# Designing a nanobody against a Pseudomonas DUF1652 protein

The target is a DUF1652 domain-containing protein from Pseudomonas.

Target sequence: MRNRVERMSLCSYVQAFFPMNFDVTLDRSDVNPDHRVLTVRDAVTHNTAVYEGPLLAIIDICSMGDIAARMCSQLAEQATGPRKSHLEMRQRA

Starting nanobody, numbered sequentially along the chain: DVQLVESGGGLVQPGGSLRLSCAASGRPLSSLANGWFRQAPGKAREFVVAINRGGRISDAVSLEGRFTISRDNAKNTVYLQINSLRPEDTAVYYCASVVPYEDDDDEDNLLYVYWGQGTLVTVSS

The two are predicted to dock like this:
């Protein structure tokens, strides 16, 4: 098994950035066809995080890594010390 | 066709350091975006760090900067330097490369992901 090539949907690829117990959905934006809406829900705590941004940011492994790291950190923080809801994440490309 | 082969895993003590290697063949590494993921027993695969074609680096914030990716284009090899090792870093570490795929994007975008076989890192007290 030396050569593993997987053709995968964008949603399956994005799932690889998150723990298995997180429900990941990826939808097209109704308003901007170049955007995607990424919703991640922790199935244990029911906390959610949402990201909307350009498809190219999700395809780029570094940008997707940044997005996922922030969403996971936000969800982990909600689980250990609930405070005011943070409904938005600032994104600087 | 790209092949990725990881090496450098093993048993280390907490607080130690380890360098993993990912030898690529089939394409120049400079034409690829590369990342490291890990999967601990019984857990989902987790993003660790990536480097894109332009050399920009992104790492998981929860890992506190202990993981550093680098590239040697002459050897066609990607490295992962792991410092201040902790028991929770025990996992199989995977090298990955991602290439966009256009032919089926009238529904969803598709990607080709090349995975190595993984290399096991065990951190024991």
């Amino acid at each position: 098994m030396r050569n593993r090539v997987e053709r995968m949907s964008l949603c399956s690829y994005v799932q690889a950035f998150f723990p298995m117990n997180f429900d990941v959905t990826l939808d097209r934006s109704d308003v901007n066809p170049d955007h995607r809406v990424l919703t991640v829900r922790d199935a244990v705590t029911h906390n959610t995080a949402v990201y909307e941004g350009p498809l190219l940011a999700i395809i780029d492994i570094c940008s997707m890594g940044d997005i996922a790291a922030r969403m996971c950190s936000q969800l982990a923080e909600q689980a250990t010390g609930p405070r005011k809801s943070h409904l938005e994440m600032r994104q600087r490309a | 066709d790209v092949q990725l082969v990881e090496s450098g895993g093993g048993l280390v003590q907490p607080g130690g350091s380890l360098r993993l290697s990912c030898a690529a063949s089939g394409r120049p590494l400079s034409s690829l975006a590369n990342g490291w993921f890990r999967q601990a027993p019984g857990k989902a695969r987790e993003f660790v760090v990536a480097i894109n074609r332009g050399g920009r680096i992104s790492d998981a914030v929860s890992l506190e900067g202990r993981f550093t990716i680098s590239r040697d284009n002459a050897k066609n090899t990607v490295y992962l330097q792991i410092n201040s090792l902790r028991p929770e870093d025990t996992a199989v570490y995977y090298c990955a490369s991602v290439v966009p795929y256009e032919d089926d994007d009238d529904e969803d975008n598709l990607l080709y992901v090349y995975w190595g076989q993984g290399t096991l890192v065990t951190v024991s007290s």

Every structure and binding outcome here is a computational prediction, not a measurement.

## CDR2 and the target helix around Cys62

What happens when the nanobody's Ser58 changes to Phe? The substitution is predicted to destabilize the complex. In CDR2, serine hydrogen-bonds to the target's Asp66 and to the backbone of Cys62 and Asp66. Phenylalanine rests against both residues but has no polar group, which probably explains the loss.

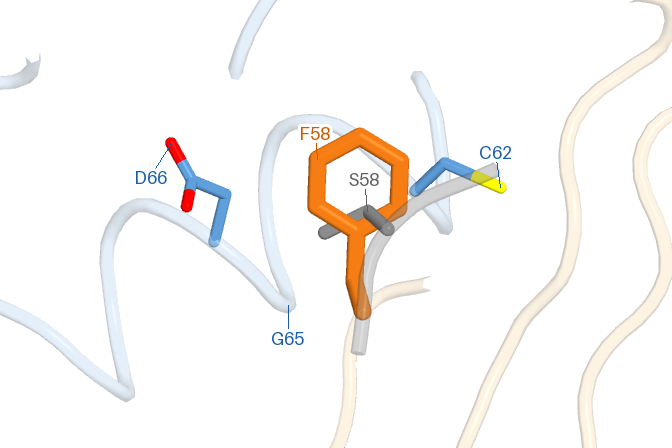
Ser58 to Phe near the target's Cys62, Gly65 and Asp66, with the old side chain gray, the new one orange and target residues blue. Throughout, dashed lines are the polar contacts of just the one model drawn; the text follows the consensus of the predictions, so the two can differ.

What about Ser58 to His, with Glu107 to Asp in CDR3? This pair is also predicted to destabilize the complex. Histidine hydrogen-bonds to the target backbone at Gly65 and Asp66, but the nanobody's Arg56 loses its salt bridge to Asp66. Asp107 keeps the backbone hydrogen bond to the target's Arg28, so CDR2 looks the likelier cause.

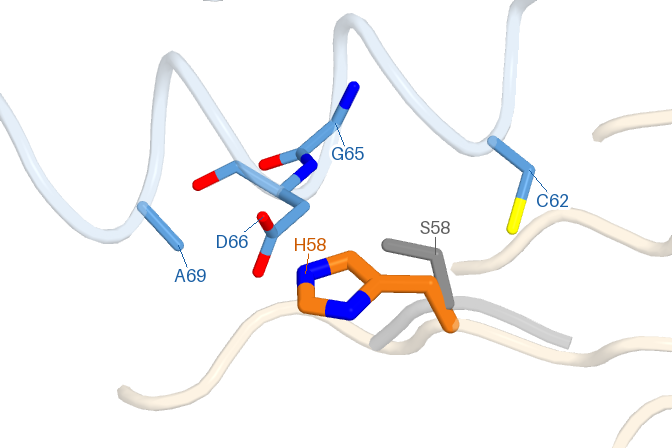
Ser58 to His beside the target's Cys62, Gly65, Asp66 and Ala69.

## The loops facing the target's strand and helices

How do Gly35 to Asp in CDR1 and Tyr101 to Trp in CDR3 fare? They are predicted to destabilize the complex severely. The original residues only graze the target's Ile61 and Arg7, respectively, and the new design has no reliable pose. A charge beside hydrophobic Ile61 could be costly, though neither substitution is tested alone.

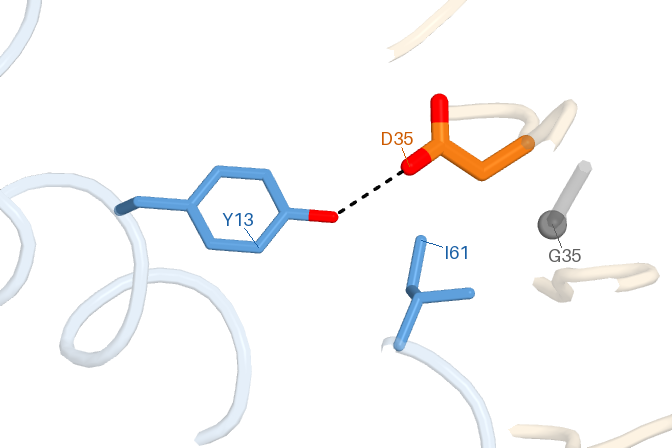
Gly35 to Asp near the target's Tyr13 and Ile61.

And Gly35 to Ile, with Tyr101 to Trp and Leu111 to Trp? Strong destabilization is again predicted, with no trustworthy pose. In the parent sequence, CDR3's Leu111 nestles against the target's Leu10, Tyr13 and Ile59, where tryptophan may not fit. This design and the previous one share Trp101 and a side chain at position 35, so those are suspects too.

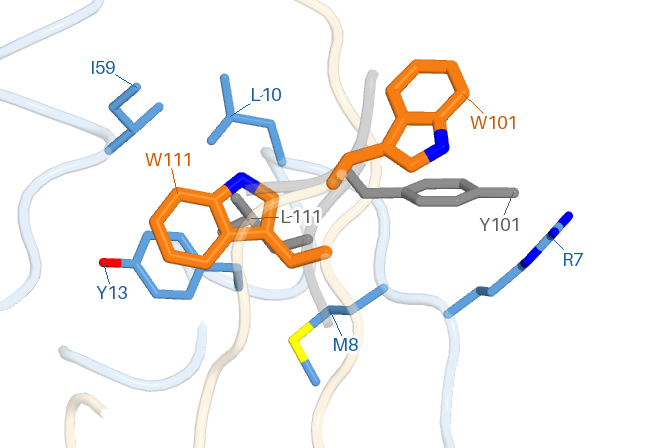
Leu111 to Trp and Tyr101 to Trp with the target's Arg7, Met8, Leu10, Tyr13 and Ile59.

What comes of Asn34 to Ile, Ser58 to Leu and Leu110 to Ser? The trio is predicted to destabilize the complex. In CDR3, Ser110 gains a hydrogen bond to the target's Arg7, while CDR1's position 34 loses its faint contact with Ile61. Leu58, like phenylalanine, trades serine's hydrogen bonds for nonpolar contact, plausibly a poor exchange beside the target's Asp66.

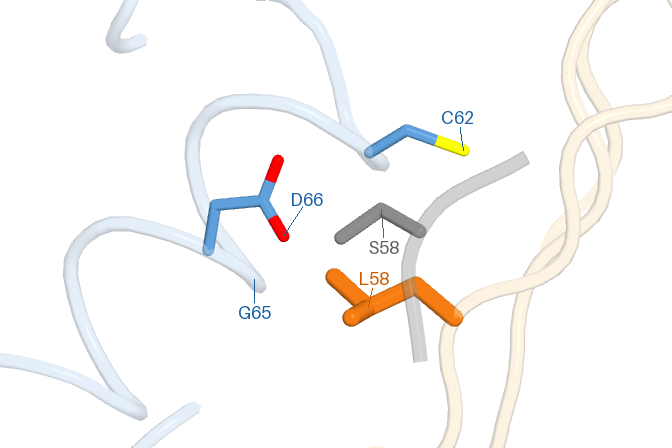
Ser58 to Leu beside the target's Cys62, Gly65 and Asp66.

How does the nanobody take Ser58 to Tyr, Leu111 to Met and Tyr114 to Val? A large destabilization of the complex is predicted. The substitutions alter three contact points at once, facing the target's Asp66, Tyr13 and Val5, respectively. With no dependable pose, their effects cannot be separated.

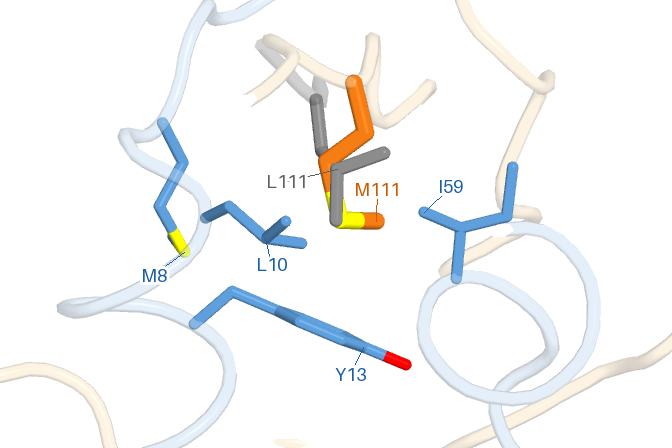
Leu111 to Met near the target's Met8, Leu10, Tyr13 and Ile59.

What if Ser58 goes to Asn and Val113 to Gln? The complex is predicted to be destabilized, and its pose is uncertain. CDR3's Val113 pairs with the backbone of the target's Glu6 and leans on Met8. Valine favors strands and suits that nonpolar neighbor, so a flexible, polar glutamine may fit less well.

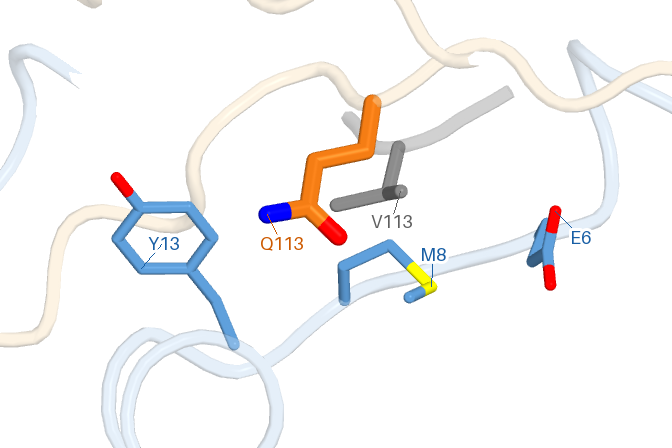
Val113 to Gln near the target's Glu6, Met8 and Tyr13.

What do Tyr101 to Phe, Asp106 to Glu and Tyr112 to Met do within CDR3? Predicted stability is essentially unchanged, and the parent sequence stays. Positions 101 and 106 give up only marginal contacts. Met112 covers the target's Val5 and Arg7 as tyrosine does, suggesting that a ring is optional there.

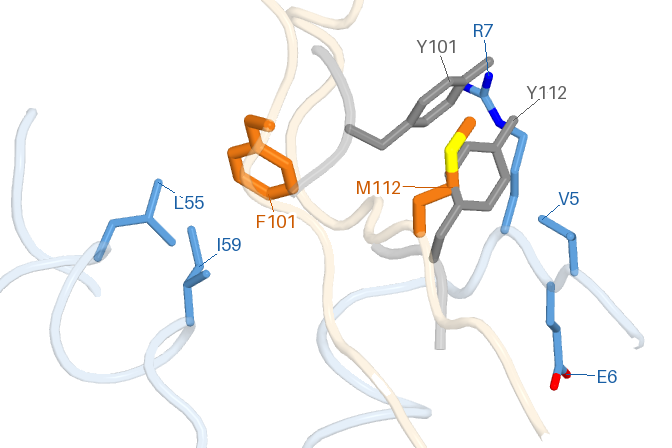
Tyr112 to Met and Tyr101 to Phe with the target's Val5, Glu6, Arg7, Leu55 and Ile59.

How about Arg56 to Leu, Ile57 to Tyr and Ser58 to Asn, all in CDR2? They are predicted to leave stability about the same and are not kept. Position 56 loses its hydrogen bond to the target's Ser63 and its salt bridge to Asp66. Tyr57 only brushes the target's Cys62, while Asn58 retains a hydrogen bond to that residue's backbone. The contacts do not explain why the losses cost so little, but asparagine's tolerance here casts more suspicion on the earlier Gln113.

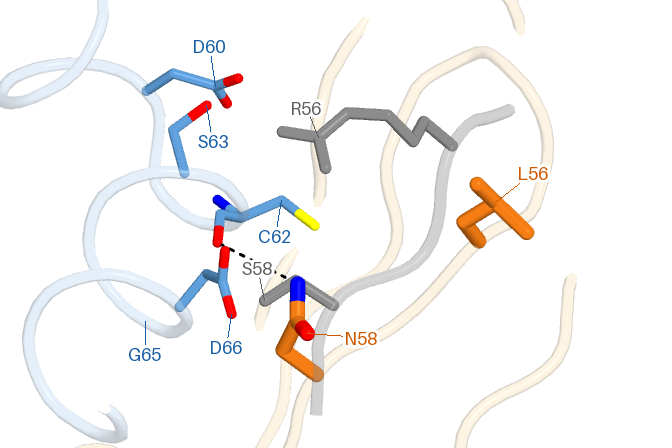
Ser58 to Asn and Arg56 to Leu with the target's Asp60, Cys62, Ser63, Gly65 and Asp66.

What does Ala50 to Phe do in CDR2? It is predicted to destabilize the complex. Either side chain touches the target's Ile61, but with phenylalanine, the nanobody's Val98 loses contact with Tyr13, and Leu111 with Leu10. The ring may be nudging the partners apart.

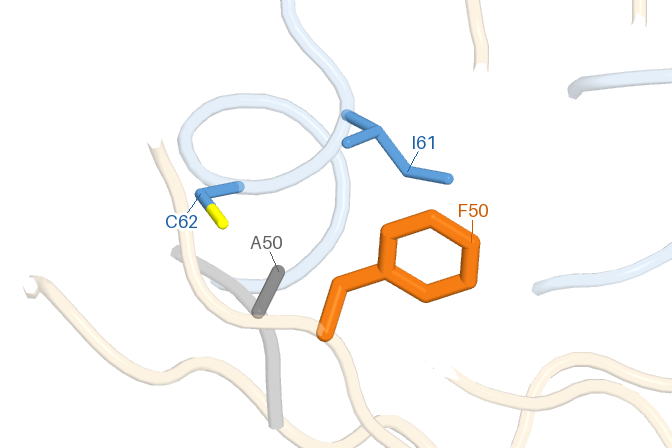
Ala50 to Phe beside the target's Ile61 and Cys62.

## CDR3 along the target's N-terminal strand

What is the effect of Leu110 to Tyr? This substitution is predicted to stabilize the complex and joins the parent sequence. Leucine hardly reaches the target's Arg7, Met8 and Ser9, whereas tyrosine lies against all three, its broad ring probably covering the strand better. The nanobody's Arg45 also forms a salt bridge with the target's Glu6, but that appears in several destabilized designs too.

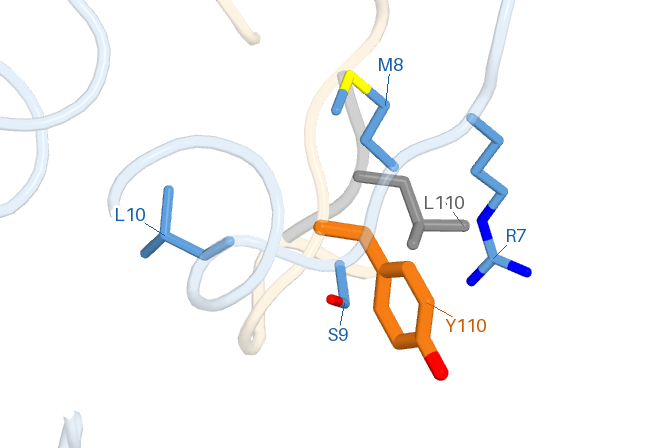
Leu110 to Tyr along the target's Arg7, Met8, Ser9 and Leu10.

Does Tyr114 to Phe make a difference? Hardly any is predicted, so tyrosine stays. Both rings sit on the target's Val5, and the hydroxyl seems to contribute little.

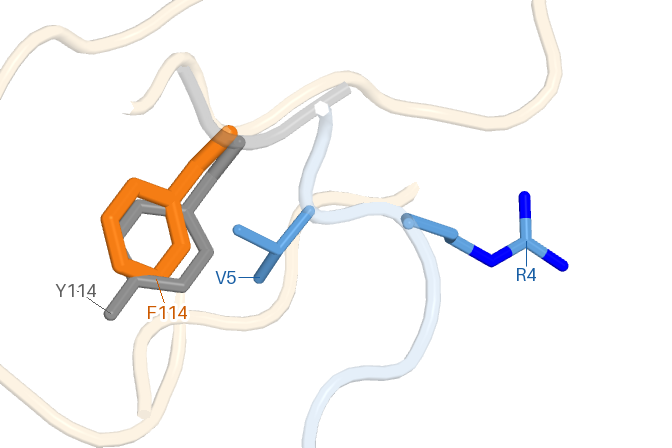
Tyr114 to Phe beside the target's Arg4 and Val5.

And Val113 to Trp? It is predicted to destabilize the complex sharply. Tryptophan keeps the backbone pairing with the target's Glu6 and the contact with Met8, and also reaches Tyr13, while the nanobody's Trp115 loses a hydrogen bond to Glu6. These small shifts do not explain so large a drop, though crowding is plausible.

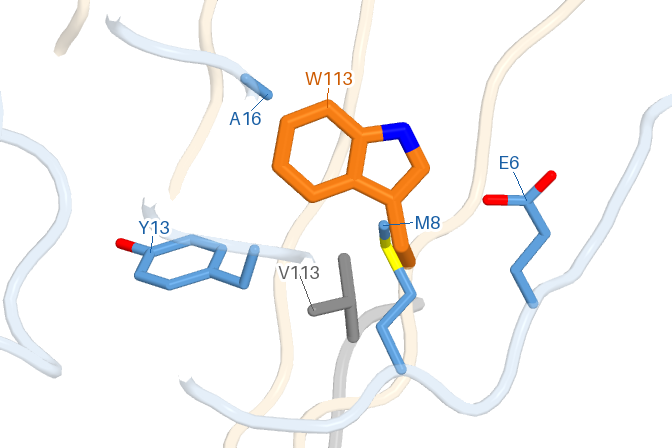
Val113 to Trp among the target's Glu6, Met8, Tyr13 and Ala16.

## Around the target's Tyr13, Ile61 and Asp66

What follows from Ser58 to Lys with Val98 to Ile? Together they are predicted to stabilize the complex, and both enter the parent sequence. Lysine replaces serine's hydrogen bonds with a salt bridge to the target's Asp66, offering a complementary charge that the earlier replacements lack. In CDR3, Val98 now touches only the target's Ile61, and the larger isoleucine reaches Tyr13 as well. Either substitution could account for the gain.

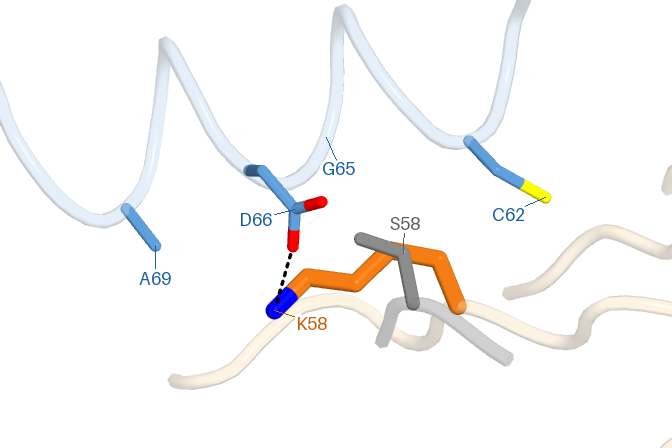
Ser58 to Lys beside the target's Cys62, Gly65, Asp66 and Ala69.

How do Ile51 to Phe, Arg56 to Val and Val113 to Met play out? The prediction is a heavily destabilized complex. In CDR2, position 51 still only skims the target's Cys62, and Val56 forfeits the salt bridge to Asp66. Met113 extends to the target's Tyr13, as tryptophan does. Since an earlier design tolerates losing Arg56, crowding at 113 is a reasonable, unproven suspect.

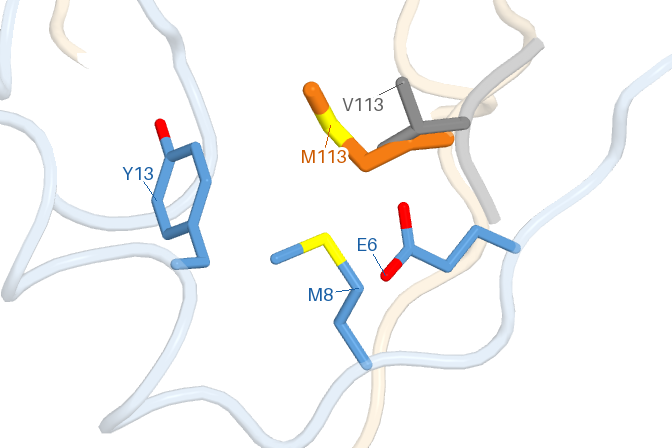
Val113 to Met near the target's Glu6, Met8 and Tyr13.

What about Ile98 to Leu, Tyr110 to Trp and Leu111 to Val? These are predicted to destabilize the complex. Leu98 and Trp110 keep their predecessors' partners. The shorter Val111 retains its backbone pairing with the target's Met8 and its contact with Tyr13 but lets go of Leu10 and Ile59, perhaps underfilling that hydrophobic patch.

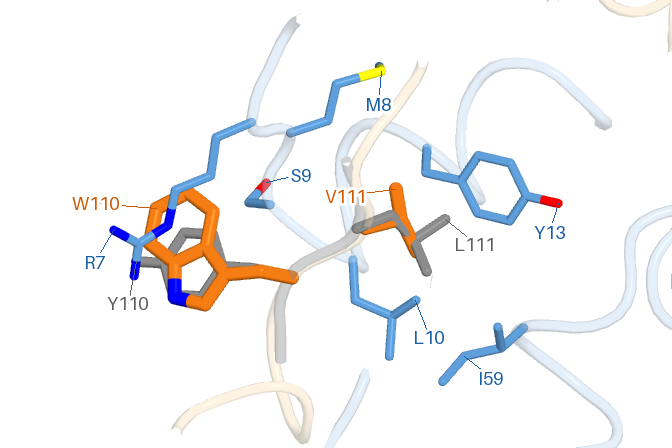
Leu111 to Val and Tyr110 to Trp with the target's Arg7, Met8, Ser9, Leu10, Tyr13 and Ile59.

What happens with Leu32 to Tyr and Ala33 to Asp in CDR1, plus Tyr101 to Leu? The set is predicted to stabilize the complex and is carried forward. Where alanine only grazes the target's Ile61, Asp33 presses against it and hydrogen-bonds to its backbone, despite the like charge of the target's Asp60 nearby. Tyr32 makes no lasting contact, and Leu101 takes over the parent tyrosine's contacts with the target's Leu55 and Ile59. The nanobody's Glu107 also gains a salt bridge to Arg28, so the credit cannot be assigned to one change.

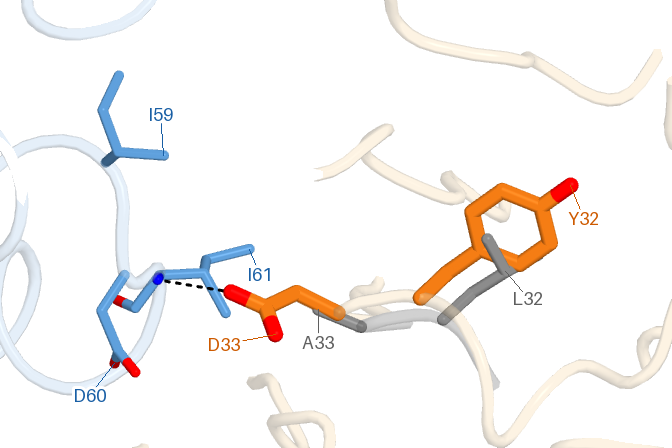
Ala33 to Asp and Leu32 to Tyr near the target's Ile59, Asp60 and Ile61.

## What this target asks of a binder

The best design carries Tyr32, Asp33, Lys58, Ile98, Leu101 and Tyr110. Its complex is predicted to be far more stable than the starting one, with a confidently modelled interface.

Final sequence: DVQLVESGGGLVQPGGSLRLSCAASGRPLSSYDNGWFRQAPGKAREFVVAINRGGRIKDAVSLEGRFTISRDNAKNTVYLQINSLRPEDTAVYYCASIVPLEDDDDEDNYLYVYWGQGTLVTVSS

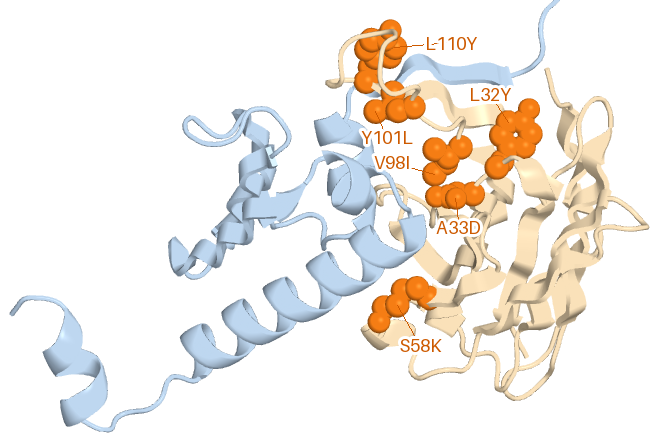
The final complex, with the target pale blue, the nanobody pale orange and side chains that differ from the start as orange spheres.

The predictions favor backbone pairing between nanobody residues 109, 111, 113 and 115 and the target's Leu10, Met8, Glu6 and Arg4. Along this stretch they prefer tyrosine at 110, the only gain traced to a single substitution, leucine at 111 and compact valine at 113. Positions 112 and 114 tolerate methionine and phenylalanine, respectively.

The target's hydrophobic Tyr13, Leu55, Ile59 and Ile61 are met by aliphatic side chains at nanobody positions 98 and 101 and a small alanine at 50, with framework Phe37 and Phe47 also covering Ile61. Polar partners feature in the favored combinations: Lys58 for the target's Asp66 and Asp33 for the backbone of Ile61.

The predictions argue against phenylalanine at nanobody positions 50 and 58 and tryptophan at 113. Less certainly, because they come only in combinations, they also disfavor other bulky uncharged residues at 58, replacing Gly35 or Leu111, tryptophan at 101, and longer side chains at 113.